The target is a Nif11-like leader peptide family natural product precursor from Treponema primitia.

Target sequence: MAMHSAIEFIDRIRRDRSFRIAGYSVNTPEQFSAWIKAAGYNFTAGEIDDAFRVILLKAADEEAAEEIKEIRQWYTLQAQGMRS

Starting nanobody, numbered sequentially: QVQLVESGGGSVQAGGSLRLSCAASGSVSSLAVMGWFRQAPGKEREGVAALVVSTGYTYYANSVKGRFTVSLDNAKNTVYLQMNSLKPEDTALYYCAAIPKTSGGQSDDFGVLYWGQGTQVTVSA

In silico complex, binder last:
């Protein structure tokens, strides 16, 4: 269930502007984790890392690949408590 | 510093089967995900299947789910794509691809993708 959840989370961030903006509103890694769980997603740090790689392999062109890299960078900062 | 070599492509009639192989050499312990893309003339590249090396998790495009199986032989550092119930729509150049592990940060090596040269699969009606 966990890998599917991680993939679905990334896809949701890509497609759903309101969901993405809500992610910007959380201020701590604990709040970020809680927000993810409240939205119905459940995955480990290893699973989300692997999900980004799987989705990167799906990217059709360089623009899509850069979008995925940008989302991963944002996710990492939020999960670590550092904001860009 | 990883080289990927595909083999096993060819021509087959619809309903037939082929098995593609992708042998990895070099710094293979550095690979996190291996998989297969395909591209038909005039179409965008499509990710077909992926395998997470550490866990064995597999991912398939909806167009091939139930017909294609990706697997890994760790002893040979070789990923396979078993293609069954082939359709003319599966005709494409099939590429092996790999994504290395990262150091756990946002290093420039995330998104480095190793590619093979491709192997042609042609499915006639």
């Amino acid at each position: 269930m966990a890998m599917h959840s991680a993939i679905e989370f990334i896809d949701r961030i890509r497609r759903d502007r309101s969901f993405r903006i809500a992610g910007y509103s959380v201020n701590t890694p604990e709040q970020f984790s809680a927000w993810i769980k409240a939205a119905g997603y459940n995955f480990t740090a290893g699973e989300i890392d692997d999900a980004f790689r799987v989705i990167l392999l799906k990217a059709a062109d360089e623009e899509a690949a850069e979008e995925i890299k940008e989302i991963r960078q944002w996710y990492t900062l939020q999960a670590q408590g550092m904001r860009s | 510093q990883v080289q990927l070599v595909e083999s096993g492509g060819g021509s087959v009639q619809a309903g037939g089967s082929l098995r593609l192989s992708c042998a990895a050499s070099g710094s293979v312990s550095s690979l996190a995900v291996m998989g297969w893309f395909r591209q038909a003339p005039g179409k965008e590249r499509e990710g077909v299947a992926a395998l997470v090396v550490s866990t064995g998790y597999t991912y398939y495009a909806n167009s091939v789910k139930g017909r294609f199986t990706v697997s890994l032989d760790n002893a040979k550092n070789t990923v396979y794509l078993q293609m069954n119930s082939l359709k003319p729509e599966d005709t494409a150049l099939y590429y092996c691809a790999a994504i290395p592990k990262t150091s756990g940060g946002q290093s420039d090596d995330f998104g480095v993708l190793y590619w093979g040269q491709g192997t042609q699969v042609t499915v006639s009606a």

All structures here are modelled, and every effect on binding comes from a computed score of the interface rather than from an experiment.

## Variant 1: p.Tyr57Trp

Tyr57, in the binder's CDR2, rests against target Met3 and Ile7. With tryptophan there, predicted affinity is higher, and this variant becomes the reference. Trp57 keeps both contacts and adds target His4, probably because its larger ring covers more of the helix. Elsewhere, binder Arg45 and Ala97 gain contacts with target Ala60 and Leu57, respectively, while binder Tyr59 loses its contact with Ile7 and its hydrogen bond to target Lys58.

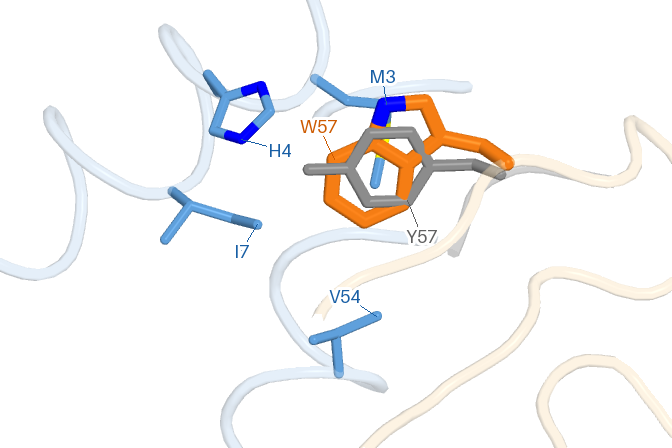
The p.Tyr57Trp site, with the old side chain in gray, the new one in orange, and target Met3, His4, Ile7 and Val54 in blue. Dashes in these pictures mark polar contacts in a single prediction; a bond that most other predictions lack is treated as absent in the text.

## Variant 2: p.Trp57Leu

Leucine replaces the tryptophan that covers target Met3, His4 and Ile7. Computed binding goes down sharply, so Trp57 stays. The complex cannot be modelled reliably, but a smaller, branched side chain may be unable to span this patch.

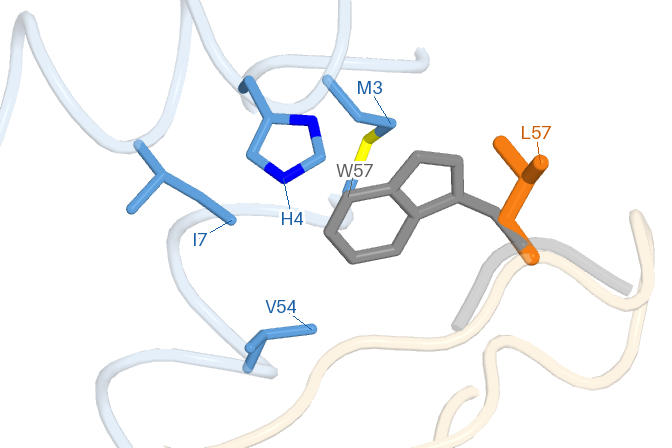
Mutation p.Trp57Leu, overlaid on the reference pose beside target Met3, His4, Ile7 and Val54.

## Variant 3: p.Asp108Ile

Asp108, in CDR3, has no stable contact with the target. The isoleucine variant is a far poorer predicted binder and is set aside. Its placement on the target is uncertain, and the contacts do not explain the loss.

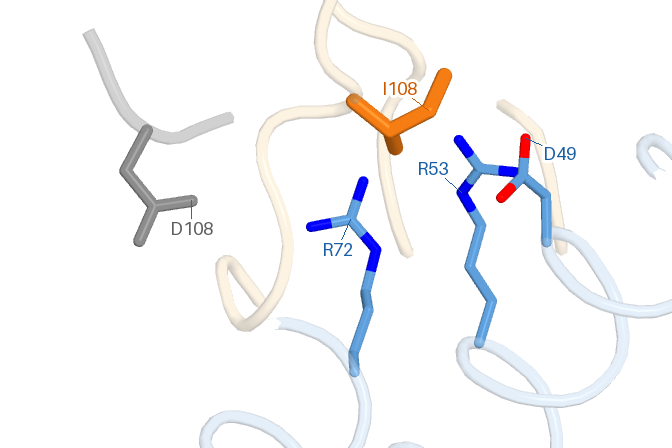
Mutation p.Asp108Ile, overlaid on the reference pose with target Asp49, Arg53 and Arg72.

## Variant 4: p.Ala32Pro/p.Ile99Glu/p.Pro100Leu

Ala32 in CDR1 touches target Arg53. In CDR3, Ile99 lies against target Arg53, Leu56 and Leu57, and Pro100 grazes Arg53. The predicted effect is strongly negative, and the reference stands. No dependable complex emerges. A charge beside two leucines could be costly, as could moving prolines within the loops, but these causes cannot be separated.

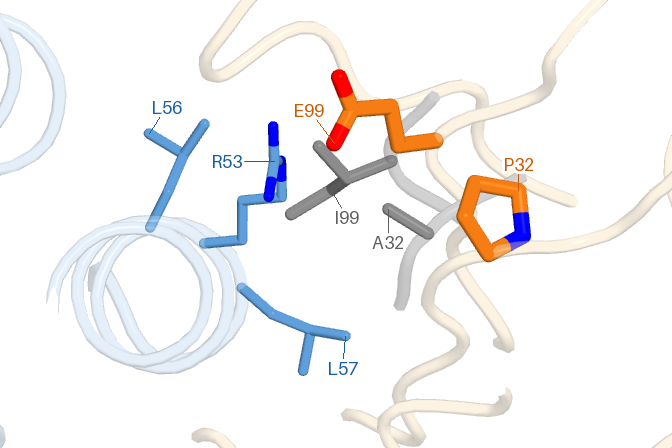
Mutations p.Ile99Glu and p.Ala32Pro, overlaid on the reference pose near target Arg53, Leu56 and Leu57.

## Variant 5: p.Trp57Phe/p.Tyr59Trp/p.Ile99Trp

In CDR2, Trp57 meets target Met3, His4 and Ile7, and Tyr59 meets target Val54 and Lys58. Ile99 in CDR3 contacts target Arg53, Leu56 and Leu57. The combination is far inferior by the score and is dropped. With no trustworthy arrangement to inspect, one can only suggest that resizing three packed side chains spoils the fit.

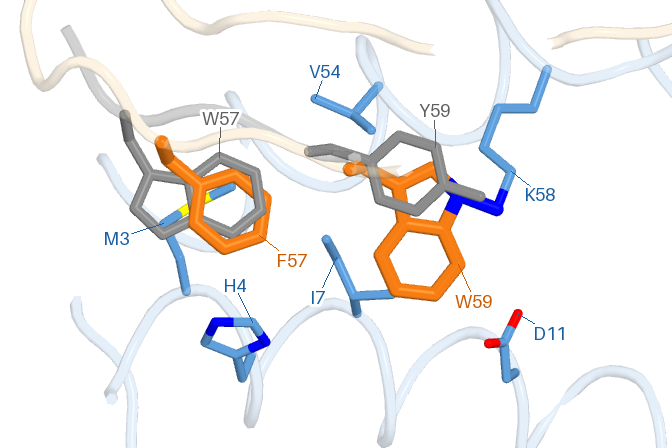
Mutations p.Trp57Phe and p.Tyr59Trp with target Met3, His4, Ile7, Asp11, Val54 and Lys58.

## Variant 6: p.Tyr59Trp

Binder Tyr59, against target Val54 and Lys58, now changes alone. Predicted affinity is lower, so tyrosine is retained. Trp59 reaches the same two residues, while binder Ala97 loses touch with target Leu57. The bulkier ring seems to disturb packing without finding a new partner.

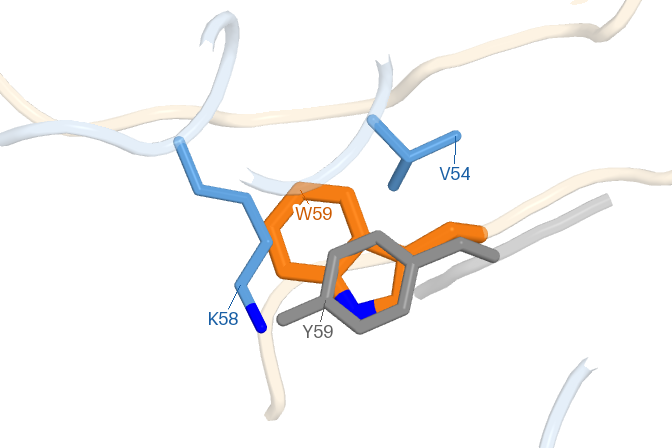
Mutation p.Tyr59Trp beside target Val54 and Lys58.

## Variant 7: p.Phe110Trp

Phe110 in CDR3 sits among target Phe52, Arg53, Leu56, Lys69 and Arg72. Computed binding is essentially unchanged, and the reference keeps phenylalanine. Trp110 contacts only Phe52, Arg53 and Arg72; its broader surface perhaps compensates for the partners it loses.

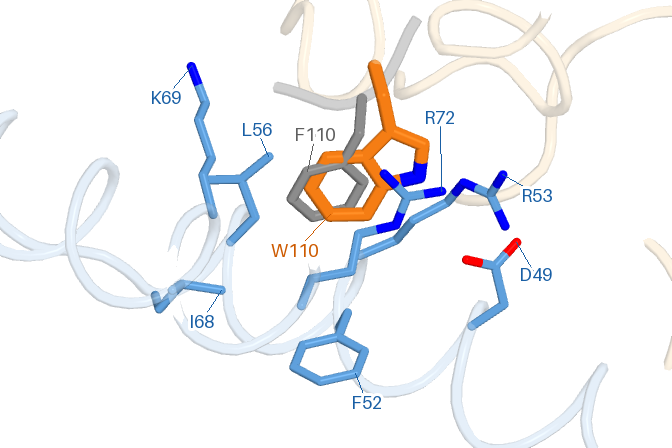
Mutation p.Phe110Trp among target Phe52, Arg53, Leu56, Lys69 and Arg72.

## Variant 8: p.Gln106Phe/p.Asp108Ile/p.Leu113Met

None of the three original CDR3 residues touches the target consistently. This variant is a better predicted binder, and all three mutations enter the reference. Phe106 settles against target Thr76, Leu77, Gln80 and Met82, and Met113 reaches target Leu57. Added nonpolar packing is a plausible cause, although no single mutation can be credited. Ile108 makes no lasting contact, and its presence here, after the result of variant 3, suggests that its effect depends on its neighbors.

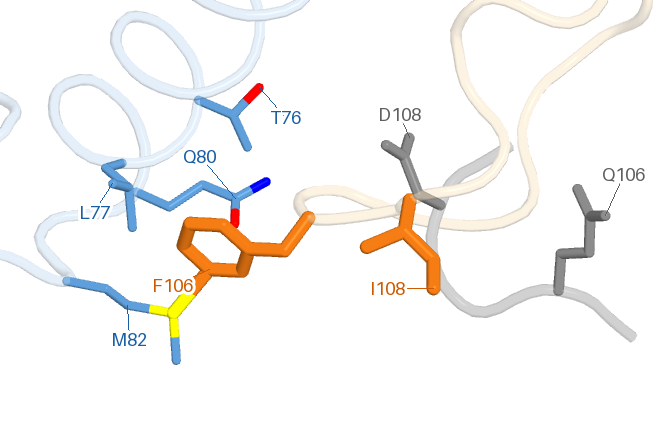
Mutations p.Gln106Phe and p.Asp108Ile, with the earlier binder overlaid on the variant's pose, near target Thr76, Leu77, Gln80 and Met82.

## Variant 9: p.Tyr59Gly

Glycine removes the CDR2 side chain that lies across target Val54 and Lys58. Predicted affinity is much lower, and the mutation is discarded. The binding geometry is unresolved; lost ring packing and a more flexible backbone may both contribute.

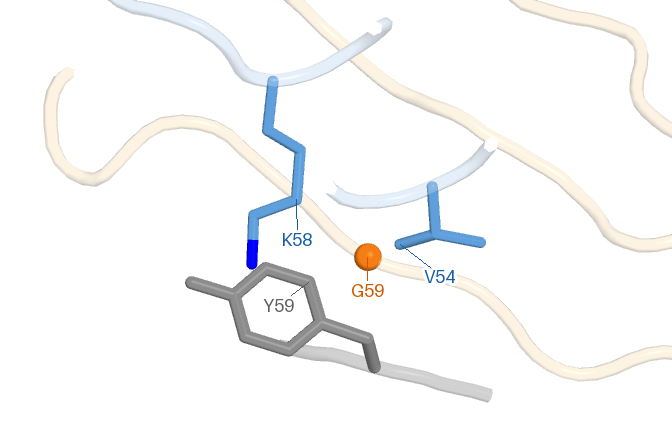
Mutation p.Tyr59Gly next to target Val54 and Lys58.

## Variant 10: p.Ala50Asn/p.Ile99Val/p.Phe106Tyr

Ala50 in CDR2 touches target Val54. In CDR3, Ile99 contacts target Arg53, Leu56 and Leu57, and Phe106 contacts target Thr76, Leu77, Gln80 and Met82. Computed binding goes down steeply, leaving the reference as it is. No reliable model of the complex results. Two mutations bring polar groups to largely nonpolar contacts and the other shortens a packed side chain, so any of them could be responsible.

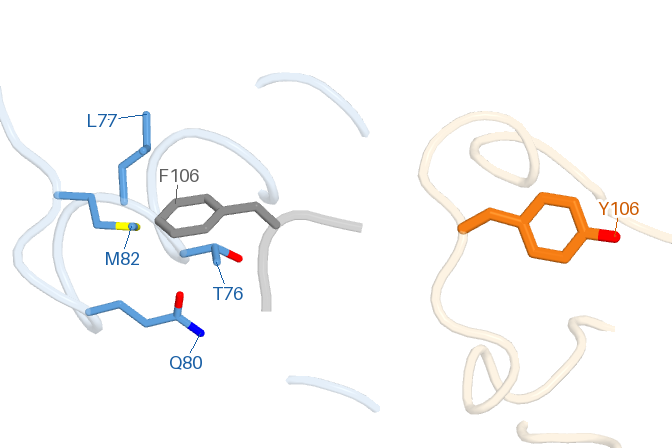
Mutation p.Phe106Tyr, overlaid on the reference pose with target Thr76, Leu77, Gln80 and Met82.

## Variant 11: p.Gly111Phe

Gly111 in CDR3 only brushes target Leu56 and Lys69. The predicted effect is about neutral, and the mutation is not carried forward. Phe111 lies against target Phe52, Arg53, Leu56 and Arg72, its backbone hydrogen-bonds to Lys69, and binder Ile108 reaches target Gln73. However, binder Phe106 loses target Leu77 and Met82, and binder Phe110 loses Phe52. Gains and losses appear to cancel.

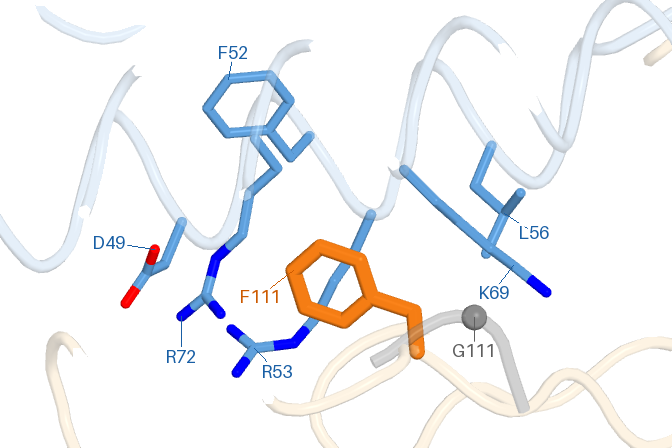
Mutation p.Gly111Phe among target Phe52, Arg53, Leu56, Lys69 and Arg72.

## Variant 12: p.Gly35Val

Gly35 in CDR1 makes glancing contact with target Leu57. Valine gives a much poorer predicted binder, so glycine remains. The variant cannot be placed with confidence; there may be no room for a branched side chain so close to Leu57.

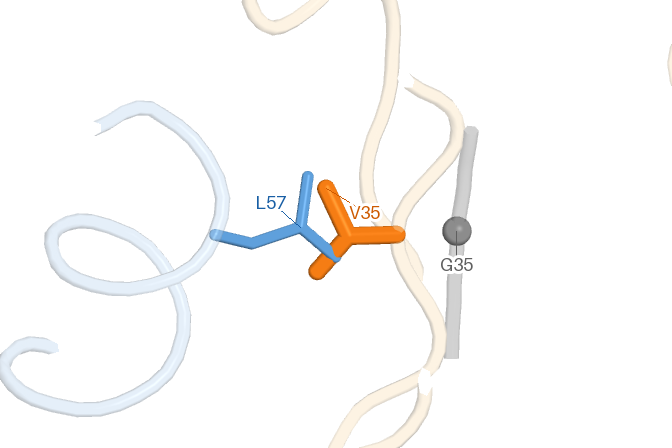
Mutation p.Gly35Val, overlaid on the reference pose beside target Leu57.

## Variant 13: p.Ser107Tyr

Ser107 in CDR3 is just within reach of target Arg72. By the score, the tyrosine variant is inferior, and it is not kept. Tyr107 leans on target Gln73, but that contact does not account for the decline.

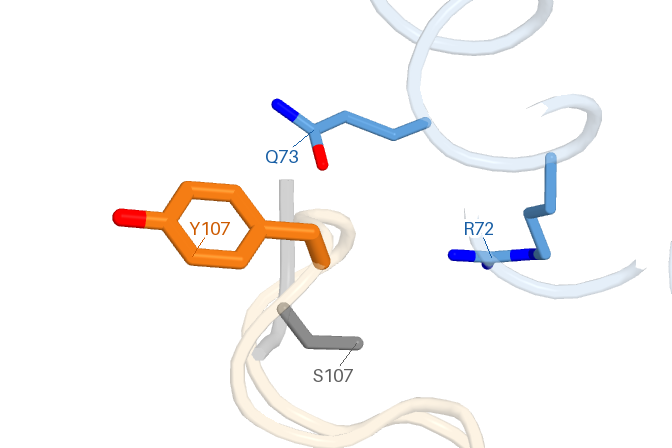
Mutation p.Ser107Tyr with target Arg72 and Gln73.

## Variant 14: p.Tyr59Leu

Leucine takes the place of the CDR2 ring that meets target Val54 and Lys58. The predicted effect is large and negative, and Tyr59 stays. No convincing complex is obtained. Taken with the glycine and tryptophan variants, this suggests that the site favors a flat ring of about tyrosine's size.

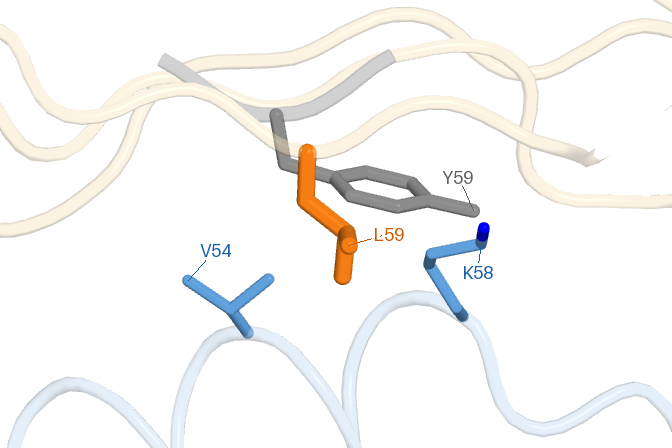
Mutation p.Tyr59Leu alongside target Val54 and Lys58.

## Variant 15: p.Ser107Gln

Glutamine lengthens binder Ser107, which skims target Arg72. Predicted affinity hardly moves, and the reference keeps serine. Gln107 lies along Arg72 and hydrogen-bonds to it, while binder Phe106 loses target Thr76. That loss may offset a bond that must also compete with water.

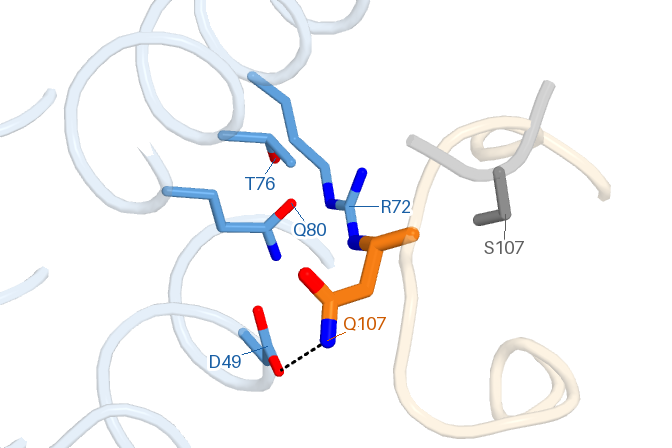
Mutation p.Ser107Gln with target Asp49, Arg72, Thr76 and Gln80.

## Variant 16: p.Gly111Leu

Leucine replaces the CDR3 glycine that lightly touches target Leu56 and Lys69. Computed binding goes up, and this variant becomes the reference. Leu111 fits against target Phe52, Arg53, Leu56 and Arg72. Binder Met113 gains Leu56, while binder Phe110 gives up Phe52 and Lys69. Framework Arg45 trades its hydrogen bond to the backbone of target Ala59 for one between its own backbone and that of target Ala60. Leucine packs against the same residues as phenylalanine in variant 11, so its advantage may lie in filling the site with less crowding.

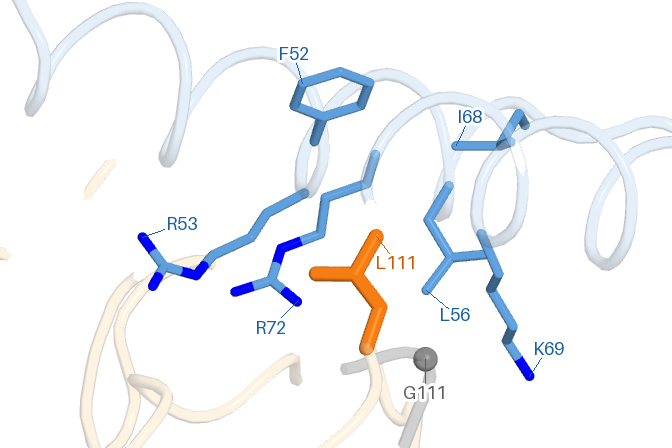
Mutation p.Gly111Leu among target Phe52, Arg53, Leu56, Ile68, Lys69 and Arg72.

## The resulting design

Variant 16 is the best overall and a far better predicted binder than the start, with a confidently modelled interface. It carries p.Tyr57Trp/p.Gln106Phe/p.Asp108Ile/p.Gly111Leu/p.Leu113Met.

Final sequence: QVQLVESGGGSVQAGGSLRLSCAASGSVSSLAVMGWFRQAPGKEREGVAALVVSTGWTYYANSVKGRFTVSLDNAKNTVYLQMNSLKPEDTALYYCAAIPKTSGGFSIDFLVMYWGQGTQVTVSA

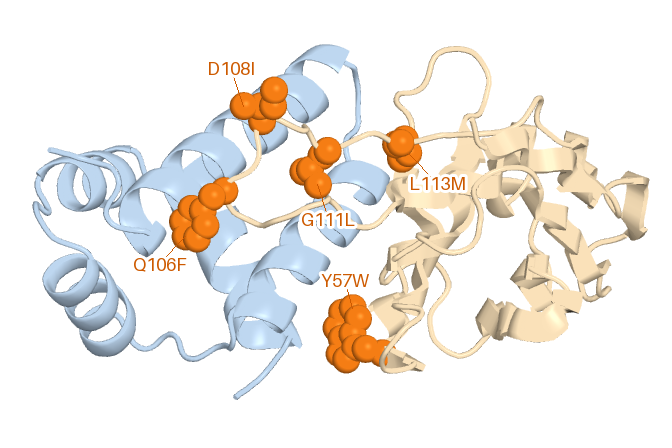
The final complex, with the target in pale blue, the binder in pale orange, and side chains that differ from the start as orange spheres.

The predictions favor closely fitted, mostly nonpolar packing on the target's helices. In CDR2, they prefer tryptophan at 57, over target Met3, Ile7 and Val54, and tyrosine at 59, across target Val54 and Lys58. In CDR3, they favor a medium-sized aliphatic residue, leucine, at 111, against target Phe52, Arg53, Leu56 and Arg72. Hydrophobic Phe106 and Met113, which end up on target Met82 and on target Leu56 and Leu57, respectively, are supported only as a set with Ile108. Binder Ile99 covers target Arg53 and Leu57 and seems worth keeping, though it is never changed alone. Hydrogen bonds from binder Arg45, Pro100 and Thr102 to target Ala60, Arg53 and Arg72, respectively, supplement the packing.

In the binder, the predictions disfavor leucine at 57; glycine, leucine or tryptophan at 59; valine at 35; tyrosine at 107; and isoleucine at 108 on its own. Extra bulk or an added hydrogen bond does not by itself raise predicted affinity, so each new contact should be weighed against those it displaces.